# Refining a minibinder against a Selenomonas DUF4406 protein

Target, a DUF4406 domain-containing protein from Selenomonas (possibly one domain of it): MKRYYISHPFTGNEEANLADAERIRAELKASYPNICFMNPLGMFGDGGTTDYCTALADAMELLSCCEAIILCPGWERSIGCRAEKAYAIHKGIKITYLNEFNAETAKEKNDECGADKR

Starting minibinder, 93 residues: QTAREIMKKIVEEHPDPDDLIVLAALLFQVANAGSSSGRSVAISRLLKFFEKSSPEVANAFLEVIKDSKDPEVKRIYKILQKSKDRKEIRENQ

The predicted pose of the binder on its target:
């Protein structure tokens, strides 16, 4: 089973960002049941007892086990997401963006509309 | 200097800190390695990223860590400086 890493902003609105990242993971899983979508938010941080550098280093270890990164909207203003993208480029991990992934999903659903005829 | 002080300096002083933040995180993997083999792997990862970095990023990272009092950071500084010096020699041939 392939592993895709979800890179989602966190800092500044942590509870909402956790909920949004999990919503995205669940929607992606429903559309692509044969892919393991990795949501690192909540895995490595616990509200101040884990060092930010340690959490990022652990997340990059997880990312190194994935074949693609999915950059969620807002990644451009997120230091963590930008660092994850930079590391993914270095490791040759496929760079994808959630909006492009969603456009591909919409195309697949349109192709399935013809099967609904009975 | 601790991990937090290095990361804070990078974020405050550099408008495009992405590669520097990766380097800082890789440096702390070295410092926190629990075994000789784990440390060797962490050093290799740090070196590979550092060697592909631009001269500007490499110099900035060395500047951020050069005055650290942590013995492990001091050792890594020397390793990275040697790597940079060897790269410059090859490029000047």
């Amino acid at each position: 089973m392939k592993r895709y890493y979800i890179s989602h902003p966190f800092t500044g609105n942590e509870e909402a960002n956790l909920a949004d990242a999990e919503r995205i993971r669940a929607e992606l899983k429903a559309s692509y049941p044969n892919i393991c979508f990795m949501n690192p938010l909540g895995m490595f941080g616990d509200g101040g007892t884990t060092d930010y550098c340690t959490a990022l280093a652990d997340a990059m270890e997880l990312l190194s086990c994935c074949e693609a990164i999915i950059l969620c909207p807002g990644w451009e203003r997120s230091i963590g997401c930008r660092a994850e993208k930079a590391y993914a480029i270095h490791k040759g991990i496929k760079i994808t963006y959630l909006n492009e992934f969603n456009a591909e999903t919409a195309k697949e659903k349109n192709d399935e509309c013809g099967a609904d005829k009975r | 200097q601790t991990a937090r002080e290095i990361m804070k300096k990078i974020v405050e002083e550099h408008p495009d800190p992405d590669d520097l933040i990766v380097l800082a995180a890789l440096l702390f993997q070295v410092a926190n390695a629990g075994s000789s083999s784990g440390r060797s792997v962490a050093i290799s990862r740090l070196l590979k990223f550092f060697e592909k970095s631009s001269p500007e990023v490499a110099n900035a990272f060395l500047e951020v860590i050069k005055d650290s009092k942590d013995p492990e950071v001091k050792r890594i500084y020397k390793i990275l400086q040697k790597s940079k010096d060897r790269k410059e020699i090859r490029e000047n041939q």

The site is a mostly helical face of the target. Its middle is nonpolar, formed by L56, A57, M60, A83 and Y87, with Y52, C53 and I79 toward one end and H90 toward the other. Charged target residues, including D51, D58, E61, R82 and K91, border it. The binder meets this face with its first three helices and the loop after helix 1.

All structures and binding effects described here are computed, and none has been measured. Each round changes the parent, the best design so far, and is judged against it.

Round 1. A3I, in binder helix 1, leaves the modelled interface about as good as before. A3 rests against the target's C53, whereas the larger isoleucine finds no lasting contact. That small contact appears dispensable, and the starting design remains the parent.

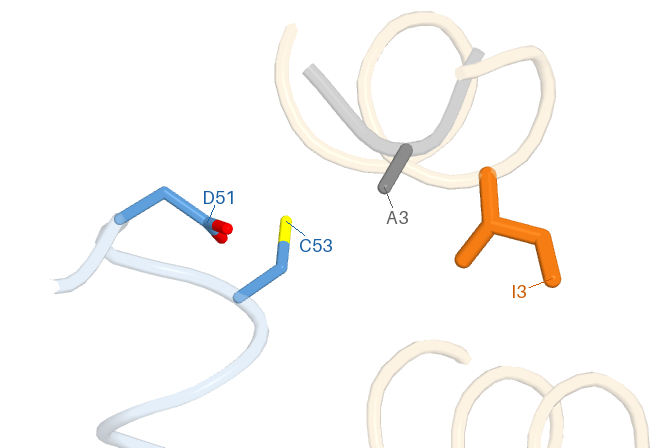
A3I near target D51 and C53, with the old side chain in gray, the new one in orange and target residues in blue. These views use one predicted model apiece and draw its polar contacts as dashes; some don't hold up in repeat predictions, and the text doesn't count them.

Round 2. With V22S, in helix 2, the design is expected to be a much weaker binder. Valine sits among the target's M60, A83 and Y87, and the serine variant has no reliable docked position. A small polar side chain probably covers this greasy patch poorly, and its hydroxyl would be costly to bury without a partner.

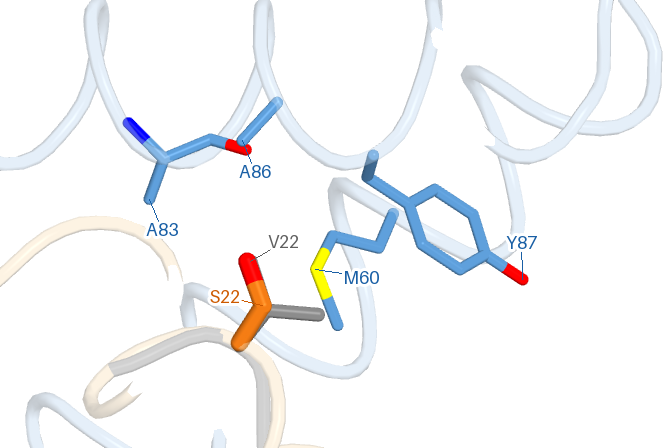
V22S laid onto the parent's pose, with target M60, A83, A86 and Y87.

Round 3. V22I, F28E and N32L together make the modelled interface deteriorate sharply. In the parent, these helix 2 positions meet the target's M60, A83 and Y87 (V22), lie against its C53 (F28) and graze its T54 (N32). The variant cannot be placed with confidence. Isoleucine may crowd the patch, or glutamate may be a poor substitute for a nonpolar ring, but the three effects cannot be separated.

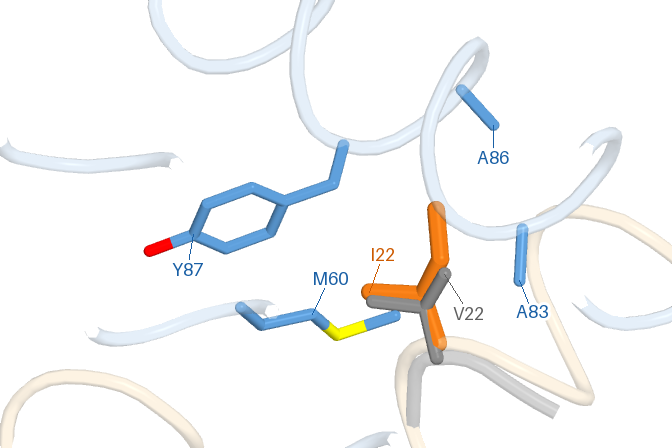
V22I beside target M60, A83, A86 and Y87.

Round 4. Combining M7A and V11A in helix 1 with R45F in helix 3 gives a far weaker predicted binder. The parent's M7 contacts target Y52 and C53, its V11 contacts I79, and its R45 forms a salt bridge with E61. No dependable pose remains. Trimming two nonpolar side chains while removing a charge pair plausibly costs too much, though no single change can be blamed.

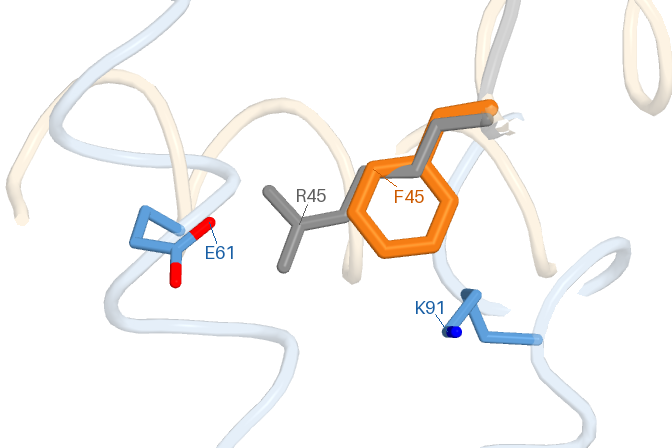
R45F laid onto the parent's pose, with target E61 and K91.

Round 5. The change is V22A, and the modelled interface deteriorates severely. As with serine, the binder has no convincing placement. Alanine is nonpolar, so polarity alone cannot explain round 2. The target's M60, A83 and Y87 seem to need the bulk of valine's two methyl groups.

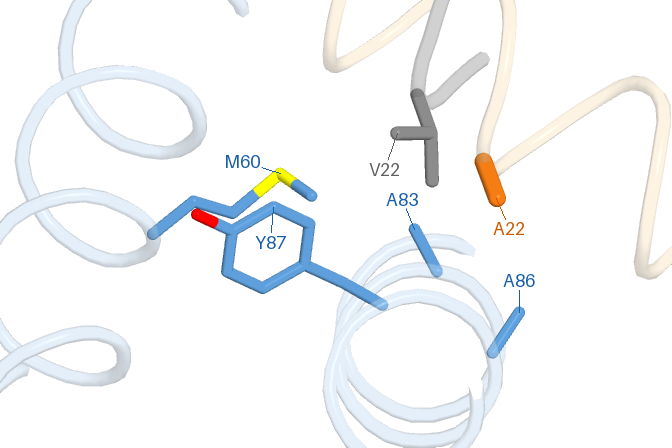
V22A beside target M60, A83, A86 and Y87.

Round 6. F49I, in helix 3, is expected to yield a weaker binder. Isoleucine still reaches the target's Y87 and H90, as phenylalanine does, while elsewhere binder V11 loses contact with target I79. A flat ring probably fits these two aromatic neighbours better than a smaller, branched side chain.

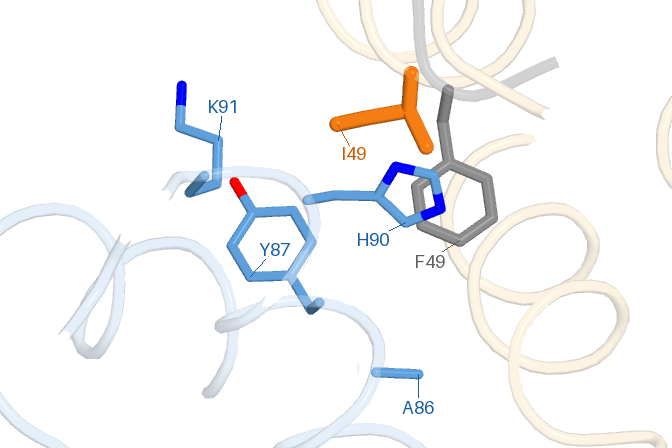
F49I beside target A86, Y87, H90 and K91.

Round 7. After K48S, also in helix 3, the modelled interface holds roughly level. Both lysine and serine only brush the target's H90, which suggests that the position contributes little. Binder L26 loses its contact with target M60 at no evident cost. The change is not kept.

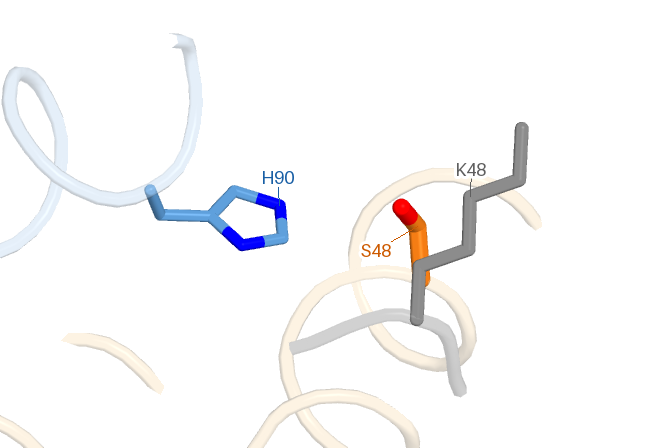
K48S near target H90.

Round 8. V22K is predicted to produce a much weaker binder. Valine's fit against target M60, A83 and Y87 gives way to an uncertain pose. Lysine would bring a long chain and a positive charge into a nonpolar patch, likely a mismatch in both shape and chemistry.

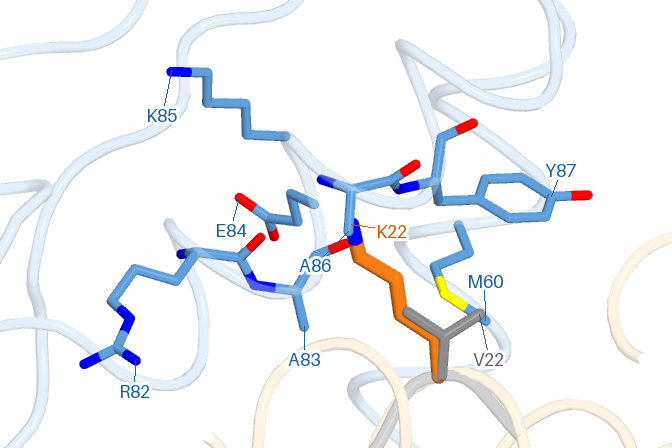
V22K laid onto the parent's pose, with target residues including M60, R82, A83 and Y87.

Round 9. With F49D, the modelled interface deteriorates greatly. The ring that lies against target Y87 and H90 is gone, and the binder no longer docks reliably. Short, charged aspartate presumably cannot supply the nonpolar surface that isoleucine partly preserves.

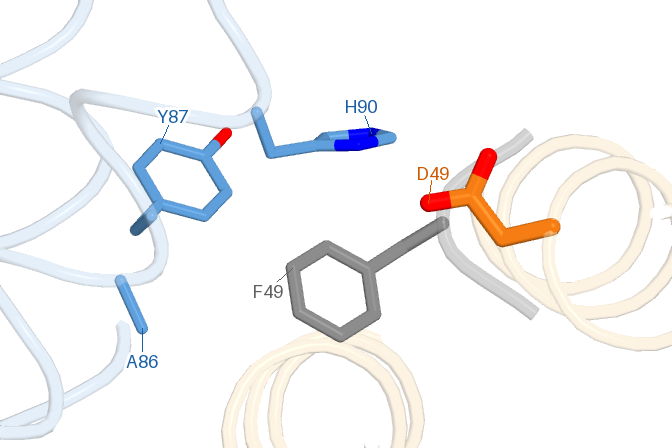
F49D beside target A86, Y87 and H90.

Round 10. M7F, Q29K and P55L arrive together, and the modelled interface improves. F7 keeps methionine's contacts with target Y52 and C53 and also reaches L56. In helix 2, K29 gives up glutamine's hydrogen bond to the backbone of target A57, but still lies against that residue and gains a salt bridge with D58. Position 55, in helix 4, has no persistent target contact before or after. Broader nonpolar contact and the new charge pair are both plausible causes, although neither is tested alone. This variant becomes the parent.

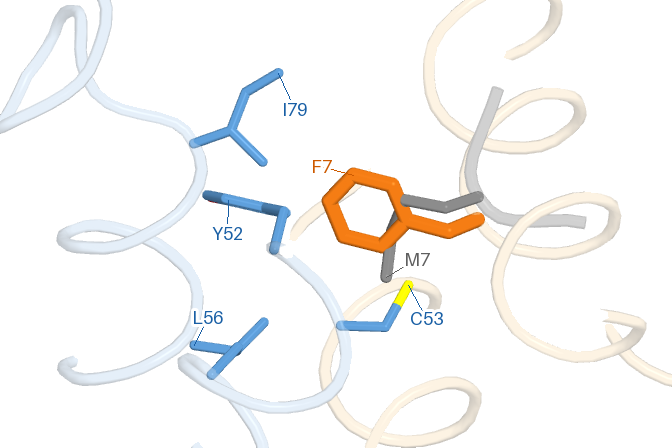
M7F beside target Y52, C53, L56 and I79.

Round 11. P17N, in the loop between helices 1 and 2, is expected to make a much stronger binder. Neither proline nor asparagine holds a contact with the target. Nearby, however, the backbone of binder P15 gains a hydrogen bond to target R82, while binder V11 loses contact with I79. Proline restricts backbone geometry, so replacing it may let the loop settle more favorably against R82. The new parent carries P17N along with the three changes from round 10.

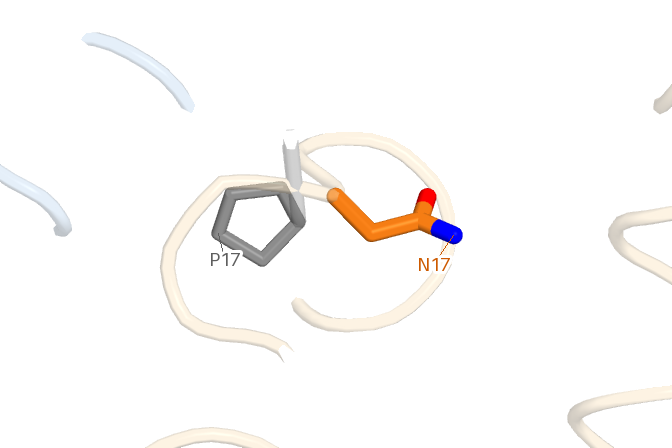
P17N, with no target residue close enough to be drawn.

Round 12. Under F49Q, the modelled interface deteriorates drastically. Phenylalanine's contacts with target Y87 and H90 are replaced by no trustworthy pose at all. Glutamine is neutral and longer than aspartate, so the shared problem appears to be loss of the nonpolar ring, not simply charge.

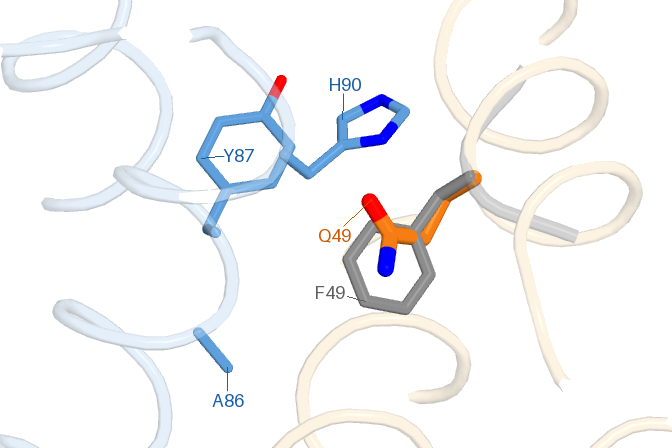
F49Q laid onto the parent's pose, with target A86, Y87 and H90.

Round 13. I21V, in helix 2, makes no appreciable difference to predicted binding. In this parent, I21 touches target I79, and valine touches both I79 and A83. The position seems to tolerate a slightly smaller branched side chain, but the added contact brings no clear benefit, so I21 stays.

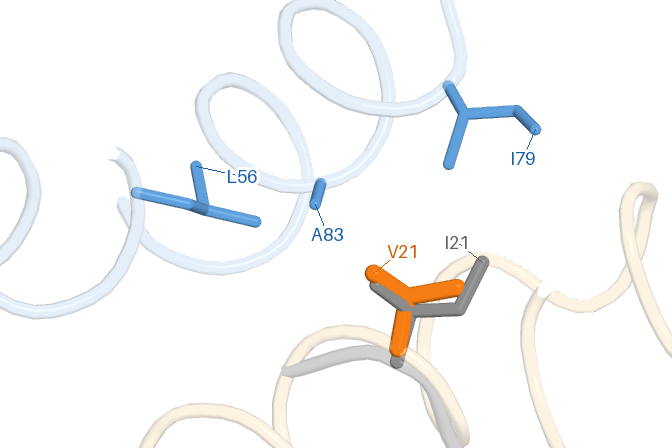
I21V beside target L56, I79 and A83.

Round 14. The helix 2 changes I21F, V22Y and L26E leave a design that is expected to be a far weaker binder. The original residues cover the target's I79 (I21), its M60, A83 and Y87 (V22), and its M60 and Y87 (L26). The variant finds no credible placement. Two large rings may overfill this area while glutamate adds a poorly accommodated charge, but their individual shares are unknown.

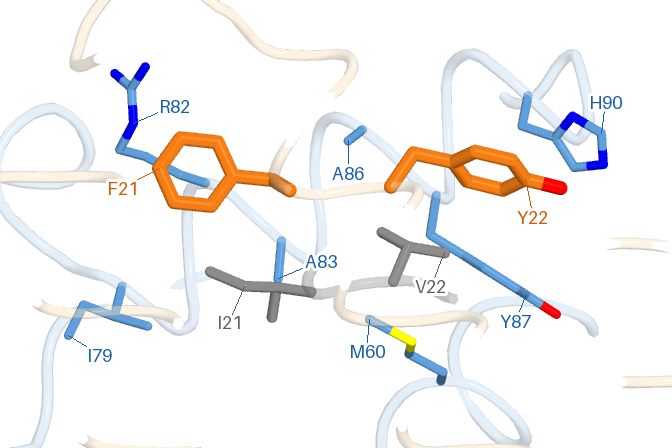
V22Y and I21F with target residues including M60, I79, A83 and Y87.

Round 15. E72D, in helix 5, leaves the modelled interface essentially unchanged. Neither residue makes a sustained contact with the target, and the negative charge is conserved, so little effect is unsurprising. The parent stands.

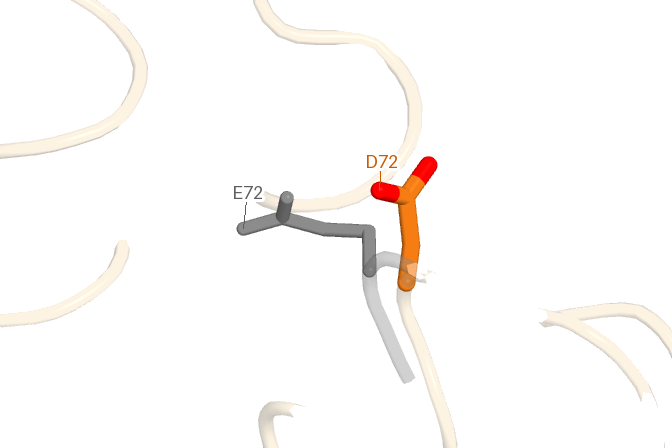
E72D, with no target residue within drawing range.

Round 16. When R4I in helix 1 joins R45L and K48Q in helix 3, the modelled interface deteriorates markedly. Binder R4 forms a salt bridge with target D51, which isoleucine scarcely reaches. R45, which in this parent lies close to the like-charged target K91, becomes a leucine resting against that lysine. Q48 loses K48's faint contact with target H90. Elsewhere, binder V22 loses target M60 and binder L26 loses target Y87. The lost salt bridge and looser central packing may outweigh any relief of repulsion, though the changes are not tested separately.

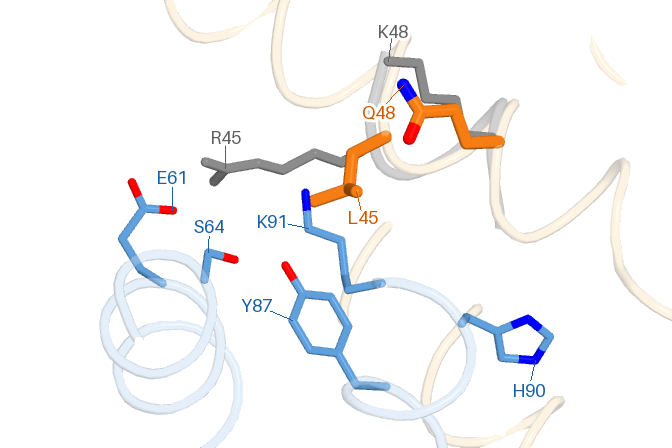
R45L and K48Q with target E61, S64, Y87, H90 and K91.

Round 17. R4P, D18N and F28L together are predicted to give a much weaker binder. P4 loses arginine's salt bridge with target D51 and only grazes C53, and proline can also disturb a helix. At the start of helix 2, N18 stays against target R82 but trades aspartate's salt bridge for a hydrogen bond. L28 keeps phenylalanine's contacts with target C53, T54 and A57. Binder K29 also loses a salt bridge that it makes with target E61 in this parent. The missing charge pairs are a reasonable explanation, without singling out any one change.

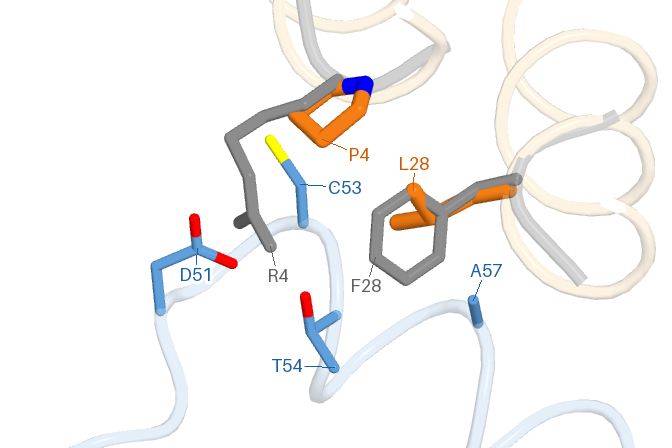
F28L and R4P with target D51, C53, T54 and A57.

Round 18. With E12K, in helix 1, predicted binding stays about the same. The charge is reversed, but neither side chain engages the target steadily, which probably explains the indifference. The change is not carried forward.

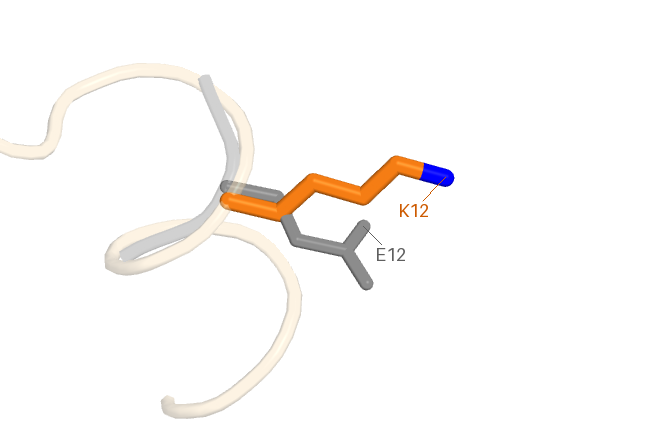
E12K, with no target residue near enough to be shown.

The best design is the parent from round 11, carrying M7F, P17N, Q29K and P55L. Its interface is modelled with confidence, and it is expected to be a much stronger binder than the starting design.

Final sequence: QTAREIFKKIVEEHPDNDDLIVLAALLFKVANAGSSSGRSVAISRLLKFFEKSSLEVANAFLEVIKDSKDPEVKRIYKILQKSKDRKEIRENQ

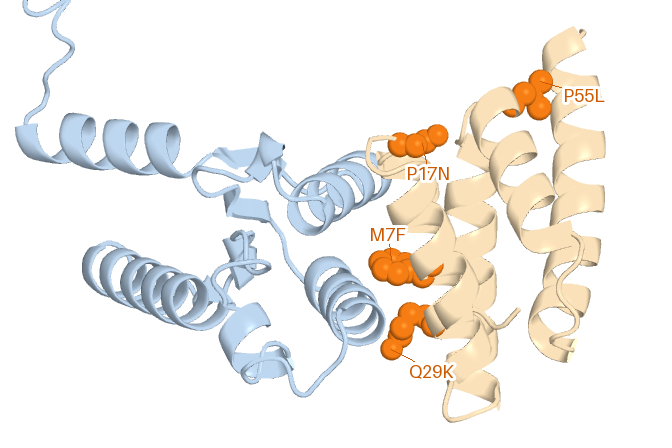
The final complex, with the target in pale blue, the binder in pale orange and side chains that differ from the start as orange spheres.

For this target, the predictions favor a closely fitted nonpolar centre. The clearest preferences are valine at binder position 22, against target M60, A83 and Y87, and phenylalanine at 49, against target Y87 and H90. Binder F7, A25, L26 and F28 extend the nonpolar surface, and position 21 accepts isoleucine or valine beside target I79.

Around that centre, the favored design pairs opposite charges: binder R4 with target D51, K29 with D58 and E61, and D16 and D18 with R82. The evidence for these pairs is less direct, since none is tested alone. Asparagine is preferred over proline at binder position 17, apparently because it helps the loop backbone reach target R82.

The predictions argue against shrinking V22 or making it polar or charged, and against replacing the ring of F49, especially with a polar side chain. They also discourage combined changes that strip away the surrounding salt bridges. The single changes tried at binder positions 3, 12, 48 and 72 offer no predicted gain.